Our starting design is a 94-residue minibinder with three helices, and its target is an antibiotic biosynthesis monooxygenase from Hyphomicrobiales.

Here is the target: MDNDVTVTVSLTLKPDEADRFCEVMLPELQKQTRAFKGVKSARAVRHAEHPTRVLFIDVFDSKEDVGAYFDWRKSTGDLDLLATLLSEPPTIEVWPTMAGSPG

And here is the starting binder: MSRDEELLEFLIRWLTRKIPALERAIERQKDKIARAKSKRRRERLEQQLPLMRRFLREAKRKLREARAAPANGGGGSPDFATRVRIWLRRLIRQ

Co-folded model of the target and the binder:
Amino acid sequence: MDNDVTVTVSLTLKPDEADRFCEVMLPELQKQTRAFKGVKSARAVRHAEHPTRVLFIDVFDSKEDVGAYFDWRKSTGDLDLLATLLSEPPTIEVWPTMAGSPG
Amino acid sequence: MSRDEELLEFLIRWLTRKIPALERAIERQKDKIARAKSKRRRERLEQQLPLMRRFLREAKRKLREARAAPANGGGGSPDFATRVRIWLRRLIRQ
Repeated sequence: MDNDVTVTVSLTLKPDEADRFCEVMLPELQKQTRAFKGVKSARAVRHAEHPTRVLFIDVFDSKEDVGAYFDWRKSTGDLDLLATLLSEPPTIEVWPTMAGSPG
Repeated sequence: MSRDEELLEFLIRWLTRKIPALERAIERQKDKIARAKSKRRRERLEQQLPLMRRFLREAKRKLREARAAPANGGGGSPDFATRVRIWLRRLIRQ
């Protein structure tokens, strides 16, 4: 009876890296996230006014799947590379779906 | 440097870093599987290996193709530059 879990990852990219990240790295990251076990959906959105701001909105089947996913991302080195492209640390928030909400 | 050349350089840099990291991650995953104390944990860890191996194969292929891209010093013809751009965009979007 586990409700799904939404995870948001807010990035502030360096100005000279933002376009390359969005054009090259982001599509592959999204493909990988969608293929990962326990991912219901993955979206990436870019701020309407601040092109260095990117938000990932990923929905997982369970909190266990979230942990496995981030462990995997760390192990591939993608988190370390991503850190070199950011102006500040990312903000990661975990939002379990409330009981009775459709999700 | 043209925009396509910048994207290609970034792709090569990213994949060059990612491939060894992913190879190490696969070896660590095998070690975790060998040490797993329950069938449930072992099966969960084992489910990730095919995906990790697929991503490694795809990264290696993309890097080989990116390095095989025509050199930026030889192609003066508009048709040649157009083909390089189409090839690069397909490789990135693959």

Every structure and outcome I describe comes from computation, not from experiment.

Binder helix 1 lays L7, F10, L11 and W14 along a largely nonpolar target patch that includes V24, M25, L81 and L85. Helix 2 sets L51 against the target's A35 and F36, and M52 and F55 against its W72. Helix 3 reaches target V24 through I92. Each mutant is built on the best design so far, which I'll call the template.

## Mutant 1: E58Y

Given E58Y, predicted binding to the target drops sharply. On helix 2, E58 forms a salt bridge with target K31, though it also sits near the negative target E28. Tyrosine removes the charge and adds a bulky ring. Either could be the trouble, but the mutant cannot be placed reliably on the target, so we can't tell. We keep E58.

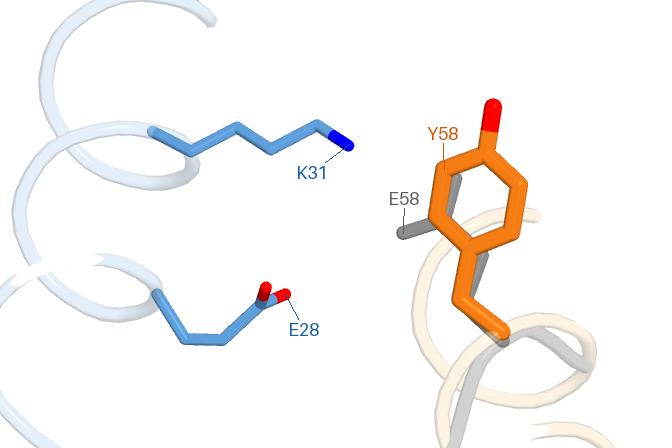
E58Y beside target E28 and K31, with the old side chain gray, the new one orange and target residues blue. The close-ups each come from a single predicted structure, whose polar contacts are dashed; the description keeps to bonds found in a majority of the models.

## Mutant 2: F55I

The binder is altered by F55I, and its modelled grip tightens greatly. This helix 2 position lies against target Q32 and W72 both before and after, so I infer that the smaller, branched isoleucine fits that space better. Elsewhere, binder F10 reaches target F21, binder R13 pairs with target E17, and binder Q48 meets target F36, although binder W14 loses its hydrogen bond to target D78. This becomes the template.

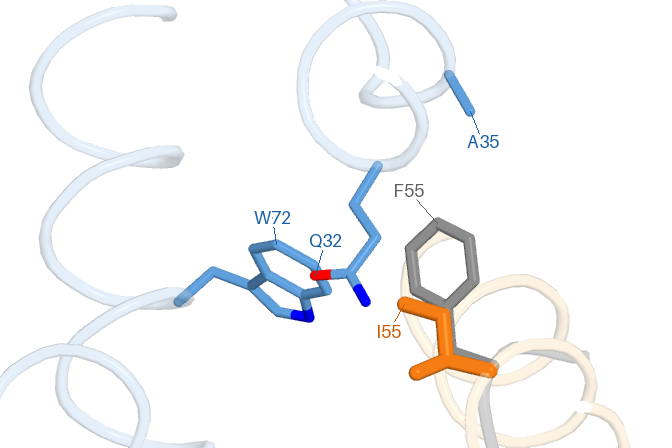
F55I with target Q32, A35 and W72.

## Mutant 3: L15H

Here's my read on L15H: a predicted gain in affinity. Leucine at this helix 1 position has no lasting contact with the target, whereas histidine rests against target M25. Next door, binder W14 leaves target E28 and picks up target F21, L29 and L85. The benefit may come from both the new contact and the more hydrophobic setting for the tryptophan. We carry L15H forward.

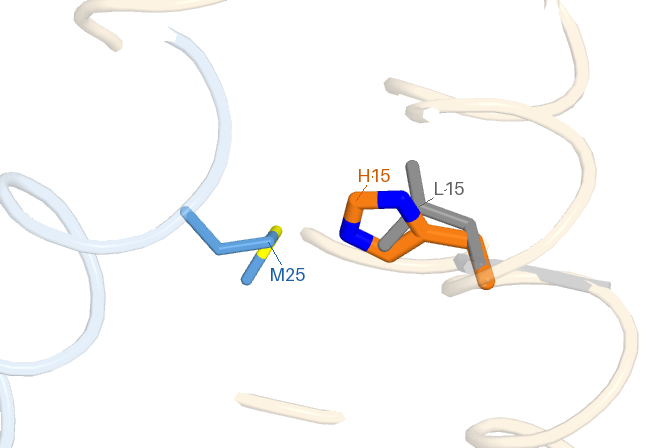
L15H with target M25.

## Mutant 4: W14L

Relative to the template, W14L is predicted to make a roughly equivalent binder. Leucine holds on to target M25 and L81 but falls short of F21, L29 and L85. Meanwhile, binder H15 trades target M25 for a hydrogen bond to target E28, and binder E58 pairs with target K31. Those polar gains may offset the lost packing. The template keeps W14.

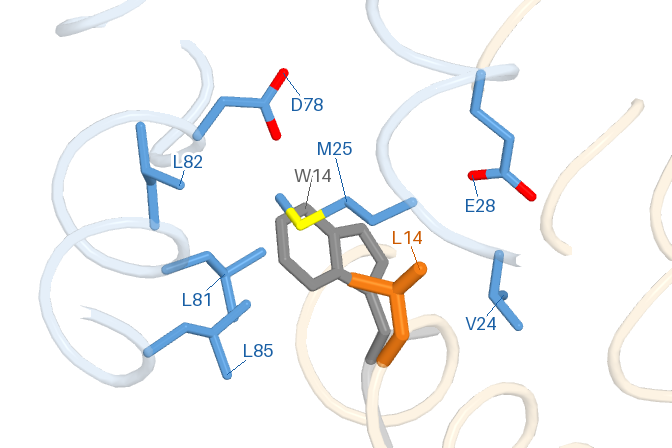
W14L among target V24, M25, E28, D78, L81, L82 and L85.

## Mutant 5: W14L+K39G

Computed binding by the W14L+K39G variant resembles that of the template. The leucine behaves as before, touching target M25 and L81. Position 39, on binder helix 2, makes no regular contact as either lysine or glycine. Glycine can destabilize a helix, and binder R44 does lose hold of target E64, yet adding K39G has no evident cost. Neither mutation is kept.

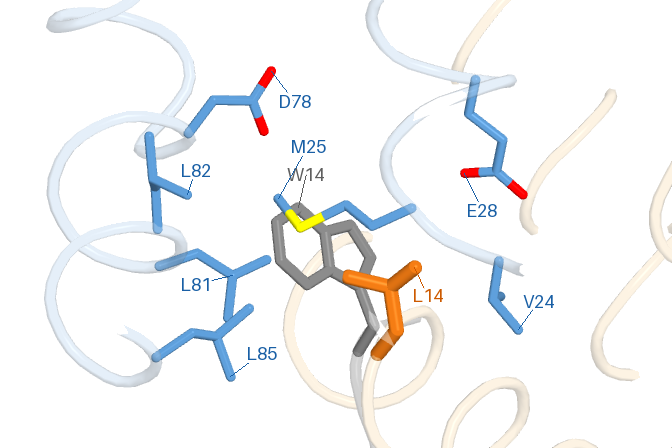
W14L in the double mutant, with target residues including M25, L81 and L85.

## Mutant 6: R28Q+R89H

As a result of R28Q+R89H, predicted affinity is essentially neither gained nor lost. On helix 1, R28 donates a hydrogen bond to the backbone of target S75, which the shorter glutamine only grazes. Position 89, on helix 3, has no consistent target partner either way. That hydrogen bond looks dispensable, and the template stands.

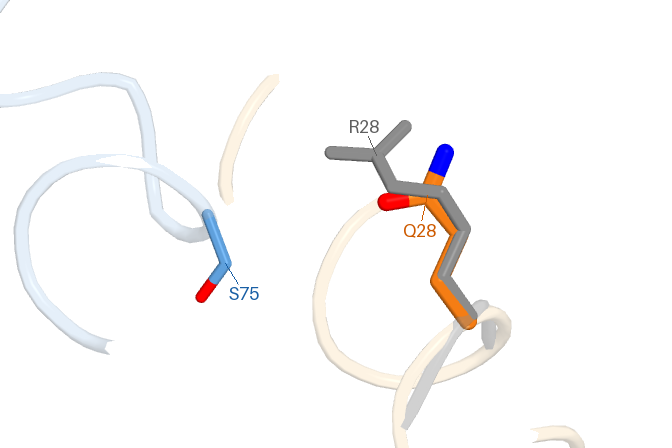
R28Q with target S75.

## Mutant 7: L7Y+M52T

Given L7Y+M52T, expected binding stays about level. On helix 1, tyrosine retains leucine's contacts with target R20, E23 and V24 and extends to D19. On helix 2, threonine replaces methionine's packing against target W72 with a hydrogen bond. Both changes could be neutral, or one could cancel the other. We take neither forward.

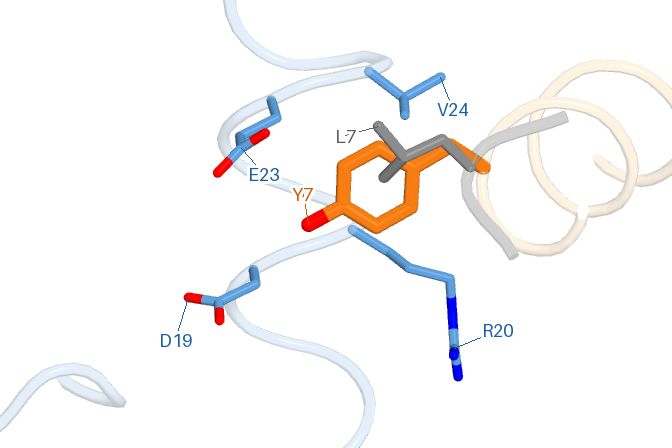
L7Y with target D19, R20, E23 and V24.

## Mutant 8: A25L+I92V

We alter the binder by A25L+I92V, and its predicted grip loosens drastically. In the template, A25 on helix 1 just brushes target S75 and T76, while I92 on helix 3 leans on target V24. Leucine may crowd the first site, and valine may fall short at the second. With no trustworthy model of this complex, I can't divide the blame. Both are discarded.

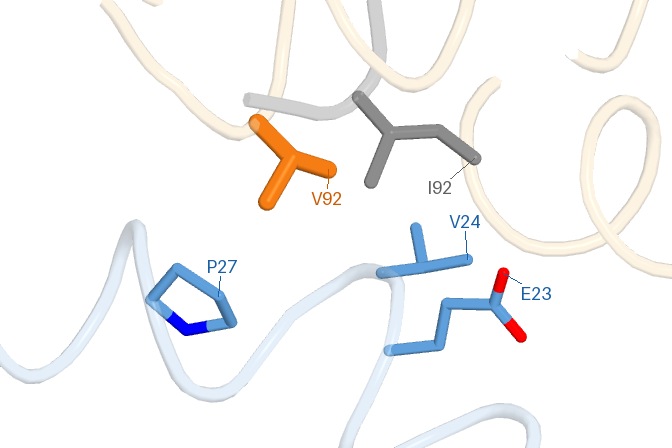
I92V with target E23, V24 and P27.

## Mutant 9: E6D+F10E

My read on E6D+F10E is a large predicted loss in affinity. On helix 1, E6 pairs with target R20, and F10 nestles among target R20, F21, V24, M25 and L85. The mutant has no dependable bound arrangement. Burying a glutamate in that mostly oily patch should be costly, but the shorter aspartate could also weaken the salt bridge, and neither is tested alone. The template is unchanged.

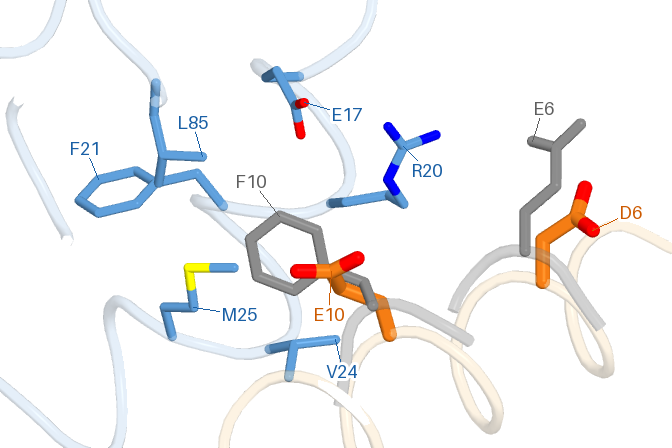
F10E and E6D with target E17, R20, F21, V24, M25 and L85.

## Mutant 10: L51K

Relative to the template, L51K is predicted to make a far poorer binder. On helix 2, L51 fits against target A35, F36 and W72, while lysine finds no stable partner. Binder W14 also loses target L29, and binder R40 and R44 lose contacts with target E64. The likely explanation is that a charged side chain cannot replace leucine on this nonpolar surface. L51 stays.

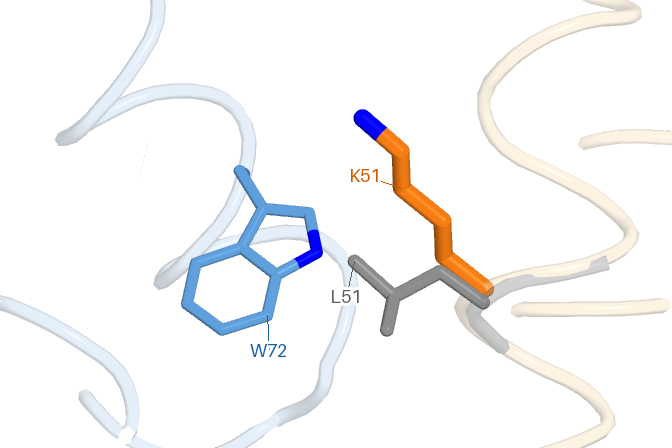
L51K near target W72, with the old binder superimposed on the new pose.

## Mutant 11: R3N

Modelled binding by the R3N variant is close to that of the template. Near the start of helix 1, R3 forms a salt bridge with target E23, and the short, neutral asparagine lets it go. Among other shifts, binder W14 loses target F21, while binder Q94 gains a backbone hydrogen bond with target K31. Perhaps a salt bridge at the edge, competing with water, is worth little. We retain R3.

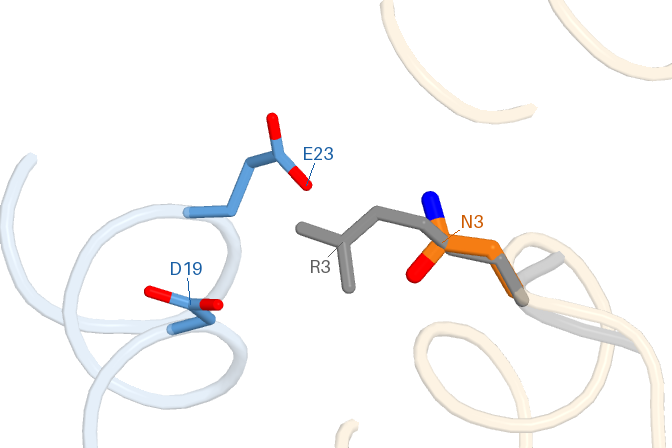
R3N with target D19 and E23.

## Mutant 12: R40E

With R40E, computed affinity shows no real gain or loss. Reversing this helix 2 charge breaks its salt bridge to target E64, and binder R44 lets go of that glutamate too. Together with the W14L+K39G result, this suggests that pairing with target E64 contributes little. The mutation is not adopted.

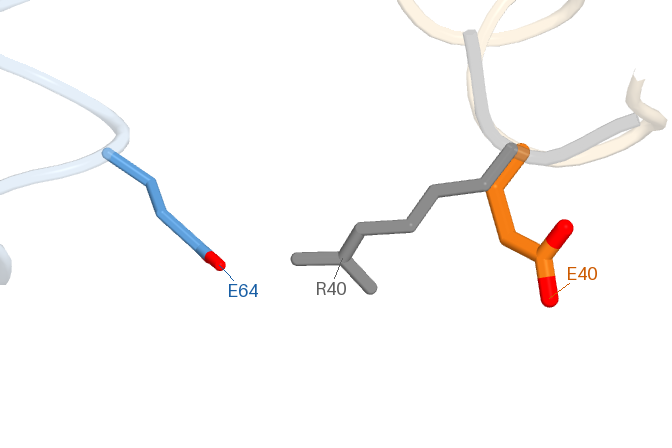
R40E with target E64.

## Mutant 13: L7Y+R13E

Given L7Y+R13E, predicted binding falls steeply. The tyrosine again covers target D19, R20, E23 and V24. On helix 1, R13 pairs with target E17 despite the nearby positive target R20, whereas glutamate engages neither. The salt bridges from binder E6 to target R20 and from binder R40 to target E64 also disappear. Since L7Y is tolerated alongside M52T, I suspect the charge reversal, though no mutant isolates it. We keep neither.

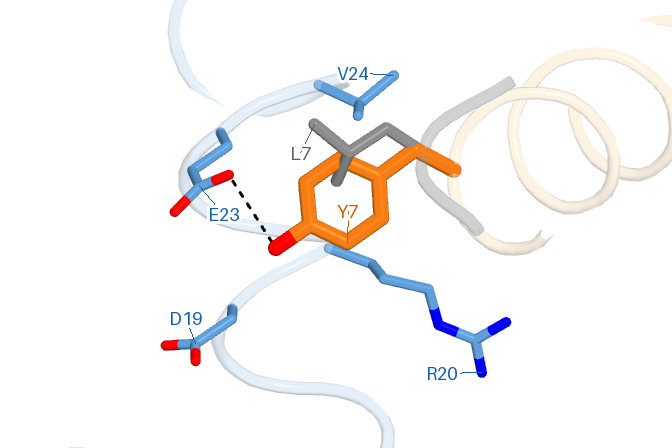
L7Y in this double mutant, with target D19, R20, E23 and V24.

## Mutant 14: R28L

The binder is altered by R28L, and its expected grip remains much as it was. Leucine's side chain cannot hydrogen-bond to the backbone of target S75, and it finds nothing else to hold. As with glutamine here, the bond seems not to be missed. The template keeps R28.

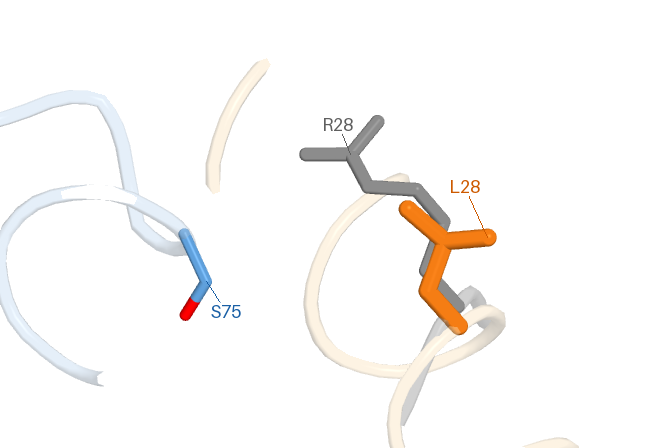
R28L with target S75.

## Mutant 15: E6R+L7N

Here's how I read E6R+L7N: a gain in predicted affinity. On helix 1, asparagine still touches target V24, but it hydrogen-bonds to target R20 and E23 where leucine simply lay against them. Arginine gives up glutamate's salt bridge with target R20 and rests alongside that residue despite their like charges. The new hydrogen bonds may outweigh the repulsion, but the credit belongs to the pair. Both enter the template.

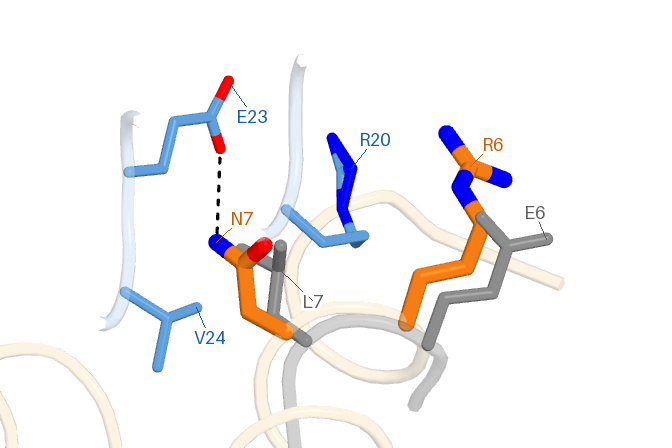
L7N and E6R with target R20, E23 and V24.

## Mutant 16: W14L

Relative to this updated template, W14L again makes a binder of about equal predicted strength. Leucine keeps target M25 and L81 and gives up F21, L29 and L85. Once more, binder H15 turns from target M25 to target E28, and binder E58 pairs with target K31, so the same compensation may be at work. W14 stays.

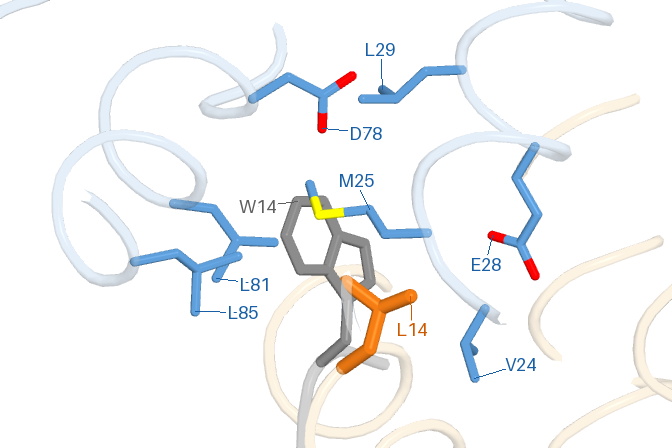
W14L among target V24, M25, E28, L29, D78, L81 and L85.

## What this target asks of a binder

The best design overall is E6R+L7N+L15H+F55I. Its interface is modelled with confidence, and it is predicted to bind far better than the start.

Here is its sequence: MSRDERNLEFLIRWHTRKIPALERAIERQKDKIARAKSKRRRERLEQQLPLMRRILREAKRKLREARAAPANGGGGSPDFATRVRIWLRRLIRQ

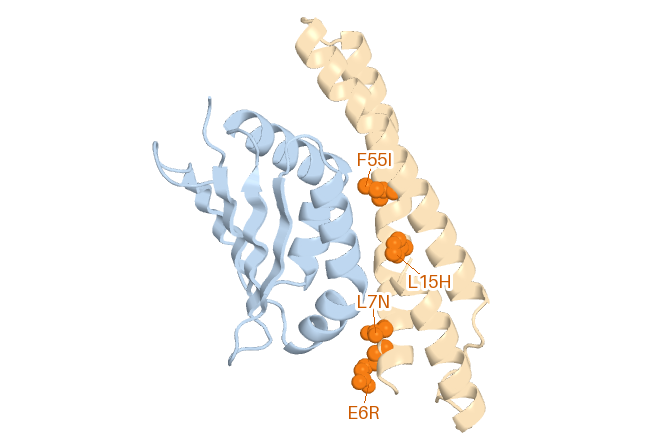
The whole final complex, with the target pale blue, the binder pale orange and side chains that differ from the start as orange spheres.

The predictions favor a binder that covers two hydrophobic areas. On helix 1, F10 and W14 occupy the patch around target F21, M25 and L85, with leucine an acceptable substitute at binder position 14 and histidine preferred over leucine at 15. On helix 2, the surface around target W72 suits leucine at binder position 51, and isoleucine much more than phenylalanine at 55.

Around those areas, they favor binder R6 and N7 together, facing target R20 and E23, and they support keeping binder R13 opposite target E17. The arginines at binder positions 3, 28 and 40 appear replaceable, so a visible salt bridge or hydrogen bond need not be an important one.

They argue against lysine at binder position 51, tyrosine at 58, and the pairs A25L+I92V, E6D+F10E and L7Y+R13E. Above all, they favor well-fitted, uncharged side chains on the target's nonpolar surfaces.